Student: The target is D,D-heptose 1,7-bisphosphate phosphatase from Oceanospirillales, and the site spans helices, loops and a bit of strand.

Target: MPSAQKLVILDRDGVINQDSDAYVKSLDEWIPYTSSIHAIARLSKAGFTVAVATNQSGISRGYYAIATLEAMHSRLHQLVSQAGGKIAYVAVCPHGPDDNCECRKPKPGLLDEIRHALQLETLEGSWMVGDSLRDLEAGESRGCQPILVRTGKGRLTEAQGKGLENVRVFENLQAFTDWLLSK

Starting nanobody: QVQLVESGGGVVQAGGSLRLSCAASGSNFRTSVLAWYRQAPGNVRRLVAAIPPSGSGANYEDSVRGRFTISRDNAENTVSLQMNSLKPEDTAIYYCNVQSFSRTGPRMWQSWGQGTQVTVSS

The predicted pose of the binder on its target:
Amino acid sequence: MPSAQKLVILDRDGVINQDSDAYVKSLDEWIPYTSSIHAIARLSKAGFTVAVATNQSGISRGYYAIATLEAMHSRLHQLVSQAGGKIAYVAVCPHGPDDNCECRKPKPGLLDEIRHALQLETLEGSWMVGDSLRDLEAGESRGCQPILVRTGKGRLTEAQGKGLENVRVFENLQAFTDWLLSK
Amino acid sequence: QVQLVESGGGVVQAGGSLRLSCAASGSNFRTSVLAWYRQAPGNVRRLVAAIPPSGSGANYEDSVRGRFTISRDNAENTVSLQMNSLKPEDTAIYYCNVQSFSRTGPRMWQSWGQGTQVTVSS
Repeated sequence: MPSAQKLVILDRDGVINQDSDAYVKSLDEWIPYTSSIHAIARLSKAGFTVAVATNQSGISRGYYAIATLEAMHSRLHQLVSQAGGKIAYVAVCPHGPDDNCECRKPKPGLLDEIRHALQLETLEGSWMVGDSLRDLEAGESRGCQPILVRTGKGRLTEAQGKGLENVRVFENLQAFTDWLLSK
Repeated sequence: QVQLVESGGGVVQAGGSLRLSCAASGSNFRTSVLAWYRQAPGNVRRLVAAIPPSGSGANYEDSVRGRFTISRDNAENTVSLQMNSLKPEDTAIYYCNVQSFSRTGPRMWQSWGQGTQVTVSS
């Protein structure tokens, strides 16, 4: 049975794959960090459940379609599987900031969707890994332990300093994984 | 489930024009993102153009920008693709796509048409 203490929730852009100021709009623009793919596999092999929570407003803006996003996530599942790991669930918010939805981070709707999909009563004690404050705030609202990585927007987030009093910071997902698995 | 019917495909010489149309039944397009995709033999289906619910801010694949125009008619539940200055590399099966979203939650769904062949001869 999955447990919250063995759950790691990841942002996608800037954590798993290279971020883009102009959106990741096609499979050709989706460039995974090899170290992140291997880190996910290592977490899986160590008995952690890995899930993804991603804001994808490019969908509602019409920059790319659901099928394009599905192709990216199919490739992600393939790469992780080839490395011996598994991603248990990918939660996506298609809305923009002005759509007044319940799922766009920092709101916790994607995390609630993950909790439901994994049949957990709580996310308390799980890990939330992101490159921006909105990721960490979404996680904290549900009792996740916030982790900032310096990839993507993470150096900018760290330099701004706000809201990071209880946040461990790592160079990338691989460095977080090294730390977590050495405990 | 939305049923989508494409029309307007065919054979045309390079430099020519075609207009594709797609009509929906069973559902309203008003709040959906509408798109055209194409698939050449041996290739994956790729986005050609997409138009958001507002009708402004359409997005195009780089190779068709300036030559193709996507438009929507919410009253008639149709999306169209005007294709000008056609090239042999535009030859593909063209698919209509409708993307819909929950207003407040994360639910998404999409529908595809059956496809219409466009063949551009030199």

Tutor: Every structure and outcome here is computed, and none has been checked by experiment. Numbering runs sequentially along each chain.

Student: The first candidate is Q99L in the binder's CDR3. Q99 rests against target A65 and I66 and hydrogen-bonds to the I66 backbone. What happens?

Tutor: It scores below the start. Leucine only grazes target I59 and I66, and its side chain cannot hydrogen-bond, which probably explains the loss.

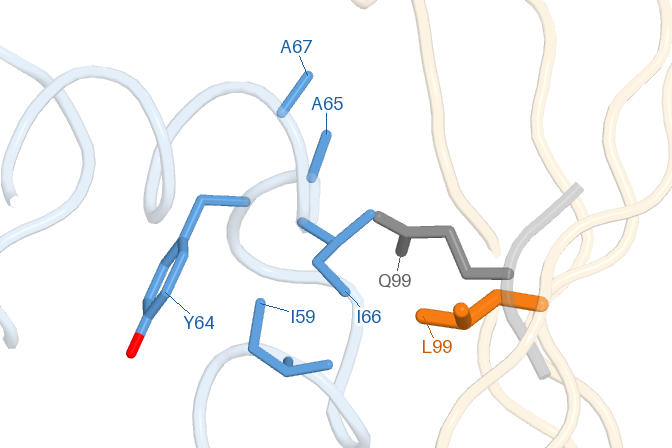
Q99L is shown near target I59, A65 and I66, with the old side chain gray, the new orange and the target blue. Each close-up shows one of several predicted models, with close polar atoms joined by dashes; the text follows the consensus of the predictions, so the two can differ.

Student: What about Q110D? Binder Q110 touches target I66 and hydrogen-bonds to E70.

Tutor: The modelled interface improves, making this the running best. Aspartate keeps the I66 contact but loses the bond, so the contacts don't explain the gain.

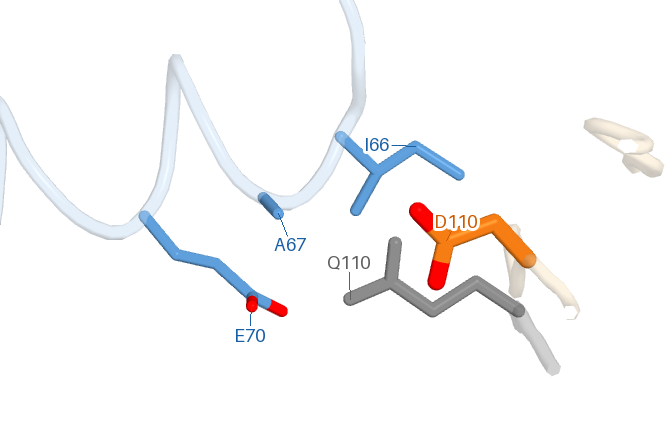
Q110D appears beside target I66, A67 and E70.

Student: And P106S? This CDR3 proline lies against target C103 and E113.

Tutor: It is predicted to strengthen binding and is carried forward. Serine still touches C103 and hydrogen-bonds to E113, though the benefit may come from lifting proline's backbone constraint.

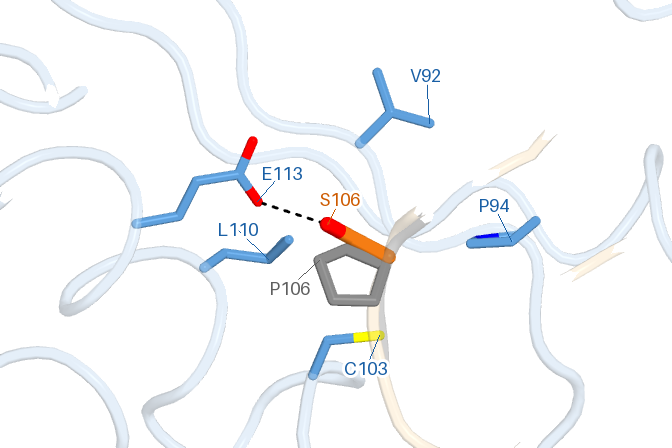
P106S is shown with target C103 and E113.

Student: In CDR2, P52 just brushes target S60 and R61. How does P52F fare?

Tutor: It scores far below the running best. Phenylalanine meets R61, but CDR3 loses contacts with target H95, E102 and C103, suggesting that the ring shifts the binder.

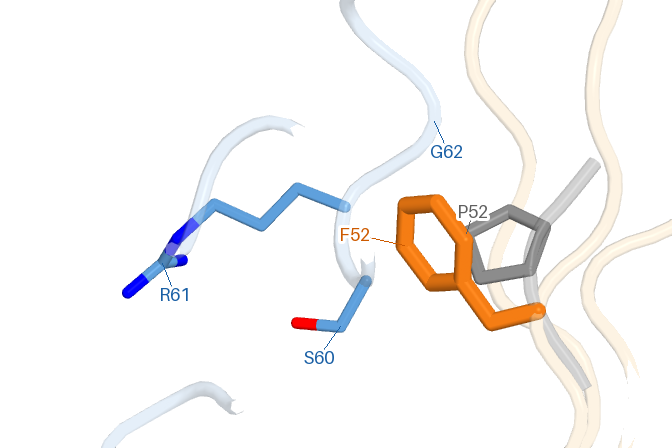
P52F sits by target S60, R61 and G62.

Student: Next is Q99Y+S106I+W109M+D110F. Binder Q99 and D110 contact target I66, W109 grazes it, and S106 bonds to target E113.

Tutor: The modelled interface deteriorates sharply, with no reliable placement of the binder. Tyrosine may crowd position 99, but no single mutation can be blamed.

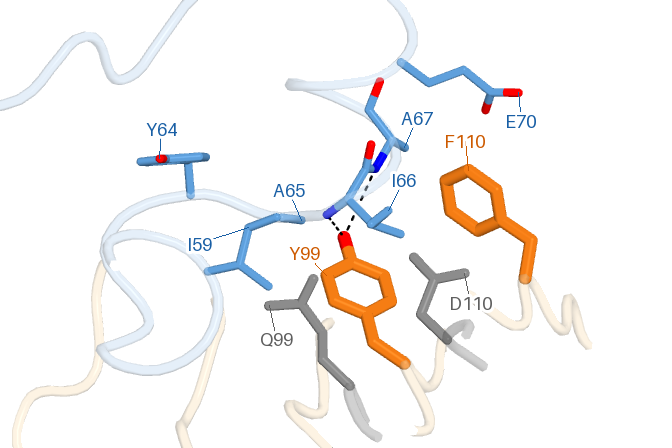
Q99Y+D110F is drawn with target A65, I66 and E70.

Student: And T31R+Q99N+R107T+D110W? Binder T31 and R107 lack steady contacts, while Q99 and D110 both meet target I66.

Tutor: This scores above the running best and replaces it. N99 keeps the packing and backbone bond, while W110 covers target I66 and A67 and hydrogen-bonds to E70. R31 and T107 stay unengaged. The loop also changes its grip: binder R103 replaces G105 in bonding to target H95, while the bond to target E102 and packing against C103 are lost. Tryptophan's broad ring and NH donor plausibly suit a hydrophobic patch beside an acid, but its contribution isn't isolated.

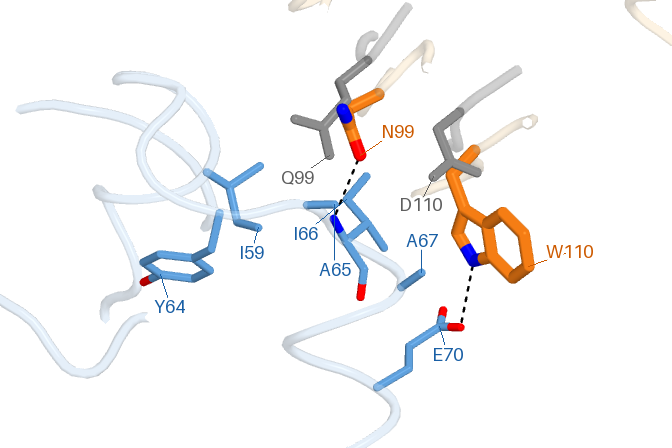
Q99N+D110W appears with target A65, I66, A67 and E70.

Student: Binder N97 makes only glancing contact with target A65. What does N97K do?

Tutor: It is predicted to weaken binding greatly, and no dependable complex emerges. A long, charged side chain may not fit at the base of CDR3.

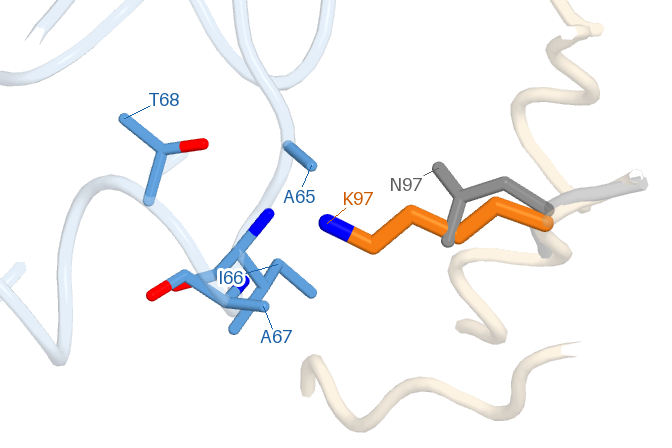
N97K is overlaid on the earlier pose near target A65 to T68.

Student: How about N59G+S100P+T104S+M108Q? Binder N59 touches target Y63, and M108 touches target I66, V92 and P94. S100 skims target I66, and T104 skims target H95, C103 and E113.

Tutor: It scores far below the running best, and its docking is uncertain. Lost hydrophobic packing or a proline-distorted loop could each contribute.

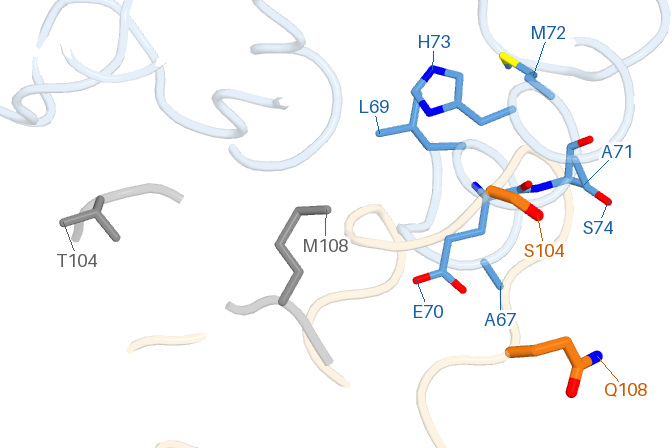
T104S+M108Q is overlaid on the earlier pose near target A67, E70 and H73.

Student: Then N99F, replacing the asparagine that bonds to the target's I66 backbone?

Tutor: The modelled interface deteriorates severely, leaving no trustworthy pose. Phenylalanine cannot supply that bond and is probably too bulky here.

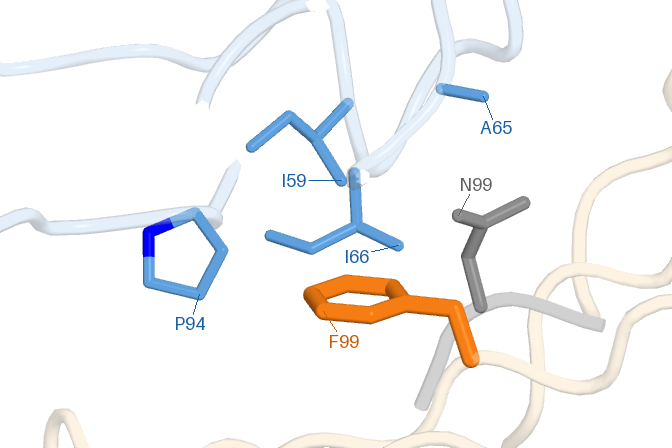
N99F is shown with target I59, A65, I66 and P94.

Student: Consider L34M+T104S+M108L+W110Q. Binder L34 has no steady contact and T104 only faint ones. M108 meets target I66, V92 and P94, and W110 meets target I66, A67 and E70.

Tutor: Binding is predicted to weaken substantially. M34 and S104 still contribute little contact, and L108 and Q110 keep the same packing partners, but the E70 bond disappears. Losing that bond and the large ring may matter, though the mutations' effects can't be separated.

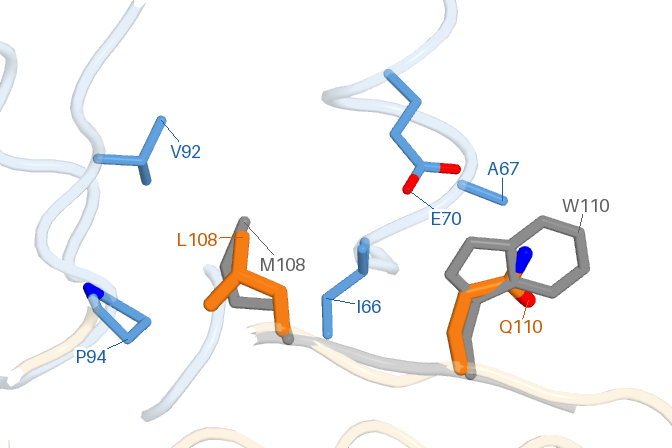
M108L+W110Q appears beside target I66, E70, V92 and P94.

Student: What of N97V+N99L+S100N+W110M? Binder N97 and S100 graze target A65 and I66 respectively, while N99 bonds to I66 and W110 to E70.

Tutor: That candidate scores far below the running best and finds no convincing placement. Removing both hydrogen-bonding side chains is a plausible cause.

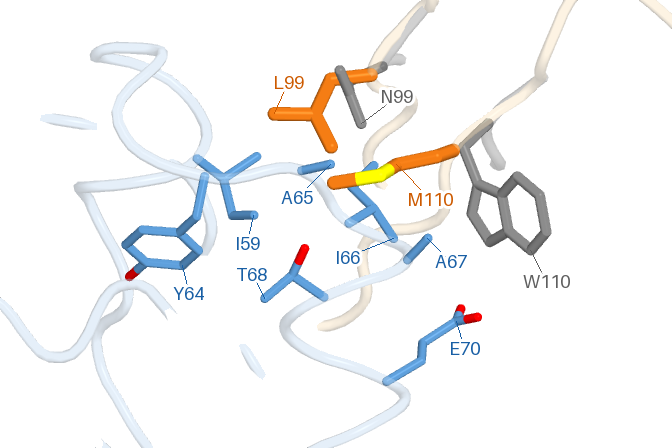
N99L+W110M is overlaid on the earlier pose near target I66 and E70.

Student: Binder S106 now simply rests against target E113. And S106A?

Tutor: Predicted binding is essentially unchanged, so serine stays. Alanine touches E113 too, and binder W112 gains contact with target A67. The hydroxyl seems dispensable.

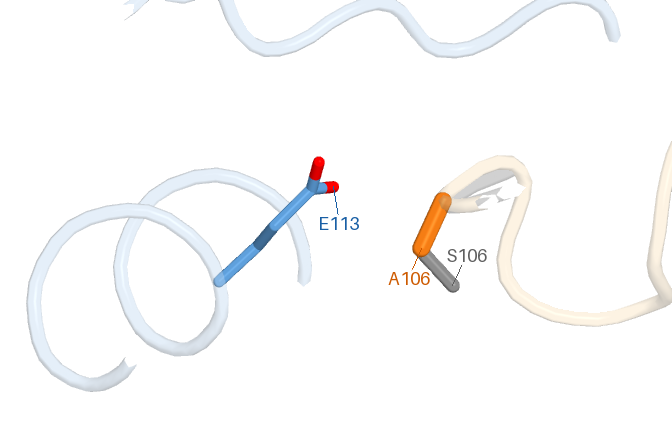
S106A is drawn beside target E113.

Student: What about N99S, where asparagine touches target A65 and I66 and makes the backbone bond?

Tutor: The modelled interface deteriorates. Serine keeps its hold on I66 but loses A65. Despite new polar contacts elsewhere, binder V33 leaves target S60 and W110 loses its E70 bond. Perhaps the shorter side chain seats the binder differently.

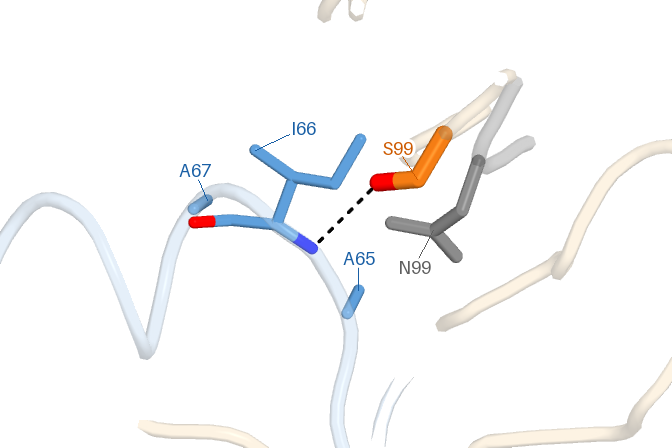
N99S sits by target A65, I66 and A67.

Student: And S106P, putting proline back next to target E113?

Tutor: It scores below the running best. Proline keeps that contact and others appear elsewhere, so lost contacts aren't the explanation. Since alanine is tolerated, backbone restriction seems likelier.

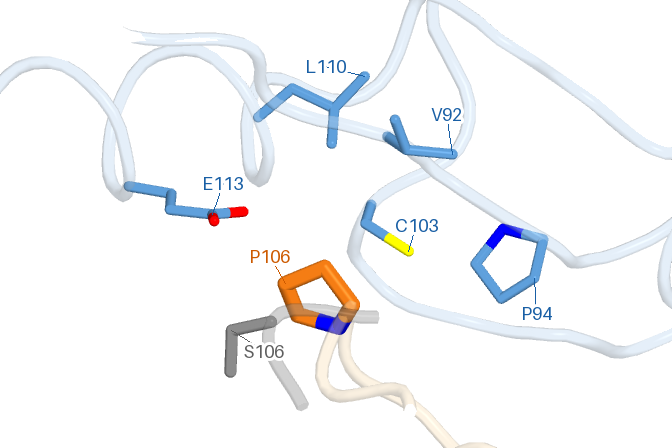
S106P is shown with target P94, C103 and E113.

Student: Binder G105 lightly touches target V92, P94, H95 and C103. What does G105I do?

Tutor: It scores about level and isn't kept. Isoleucine merely skims target H95, E102 and C103, while binder T104 regains its backbone bond to E102. There appears to be spare room here.

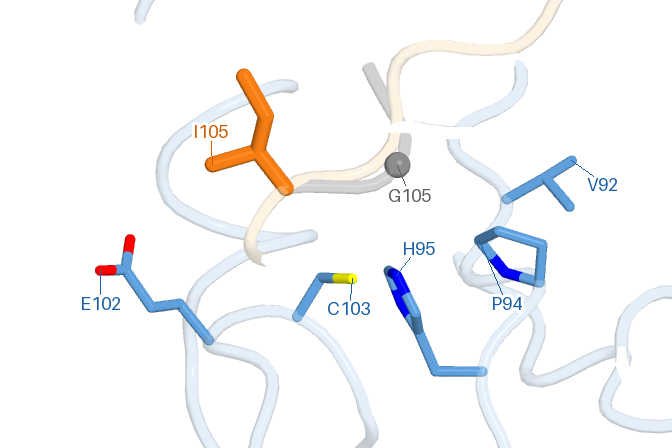
G105I appears near target H95, E102 and C103.

Student: How about S102T? Binder S102 bonds through its backbone to target H95.

Tutor: The modelled interface holds steady, and serine is retained. Threonine makes the same bond, presumably because it relies on the main chain.

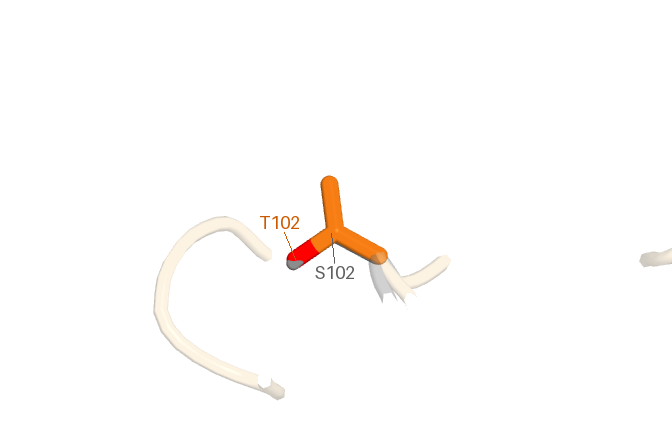
S102T is shown with no target residue close enough to draw.

Student: Next comes G57N+N99M+S102N+T104V. Binder G57 has no steady contact, N99 bonds to target I66, S102 bonds to target H95, and T104 brushes H95.

Tutor: It is predicted to weaken binding markedly, with no reliable arrangement. Losing the amide at 99 fits earlier results, but the other mutations may contribute.

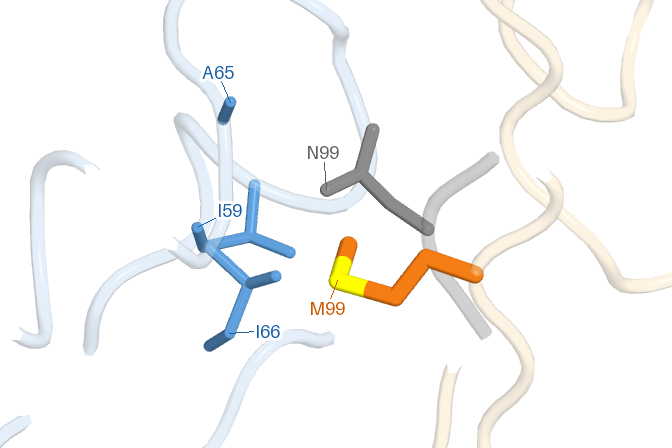
N99M is drawn with target I59, A65 and I66.

Student: And V33E+N99F+R103Y+S106K? These binder residues contact target S60, I66, H95 and E113, respectively.

Tutor: It scores far below the running best, and its pose is unresolved. N99F alone has a similar effect, so this says little about the other mutations.

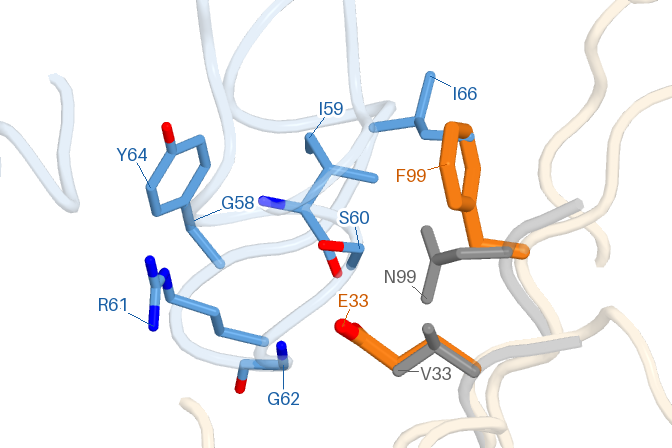
V33E+N99F is overlaid on the earlier pose near target I59, S60 and I66.

Student: Which design comes out best overall?

Tutor: The one carrying T31R+Q99N+P106S+R107T+Q110W, which scores far above the start and has a confidently predicted interface.

Final sequence: QVQLVESGGGVVQAGGSLRLSCAASGSNFRRSVLAWYRQAPGNVRRLVAAIPPSGSGANYEDSVRGRFTISRDNAENTVSLQMNSLKPEDTAIYYCNVNSFSRTGSTMWWSWGQGTQVTVSS

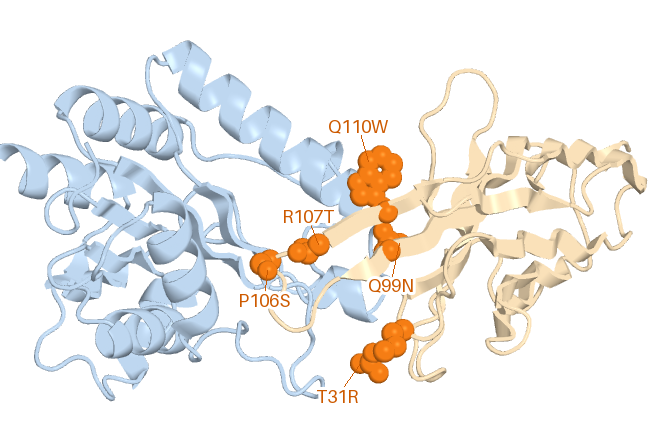
The final complex shows the target in pale blue, the binder in pale orange and the mutated side chains as orange spheres.

Student: So what does this target want from a binder?

Tutor: The predictions favor hydrophobic cover around target I66, with well-placed hydrogen bonds. Binder position 99 does best with an amide that reaches the I66 backbone. In the best design, binder M108 spans target I66, V92 and P94, and W110 combines aromatic packing with a bond to target E70. Binder F101, never varied, lies against target I59, S60, P94 and H95, while the backbones of binder S102 and R103 hold H95. Outside CDR3, binder V33, Y37, L47, A50 and N59 line the target stretch from S60 to A65.

The binder tolerates threonine at 102, isoleucine at 105 and alanine at 106. The predictions disfavor hydrophobic residues or serine at 99, proline at 106, lysine at 97 and phenylalanine at 52.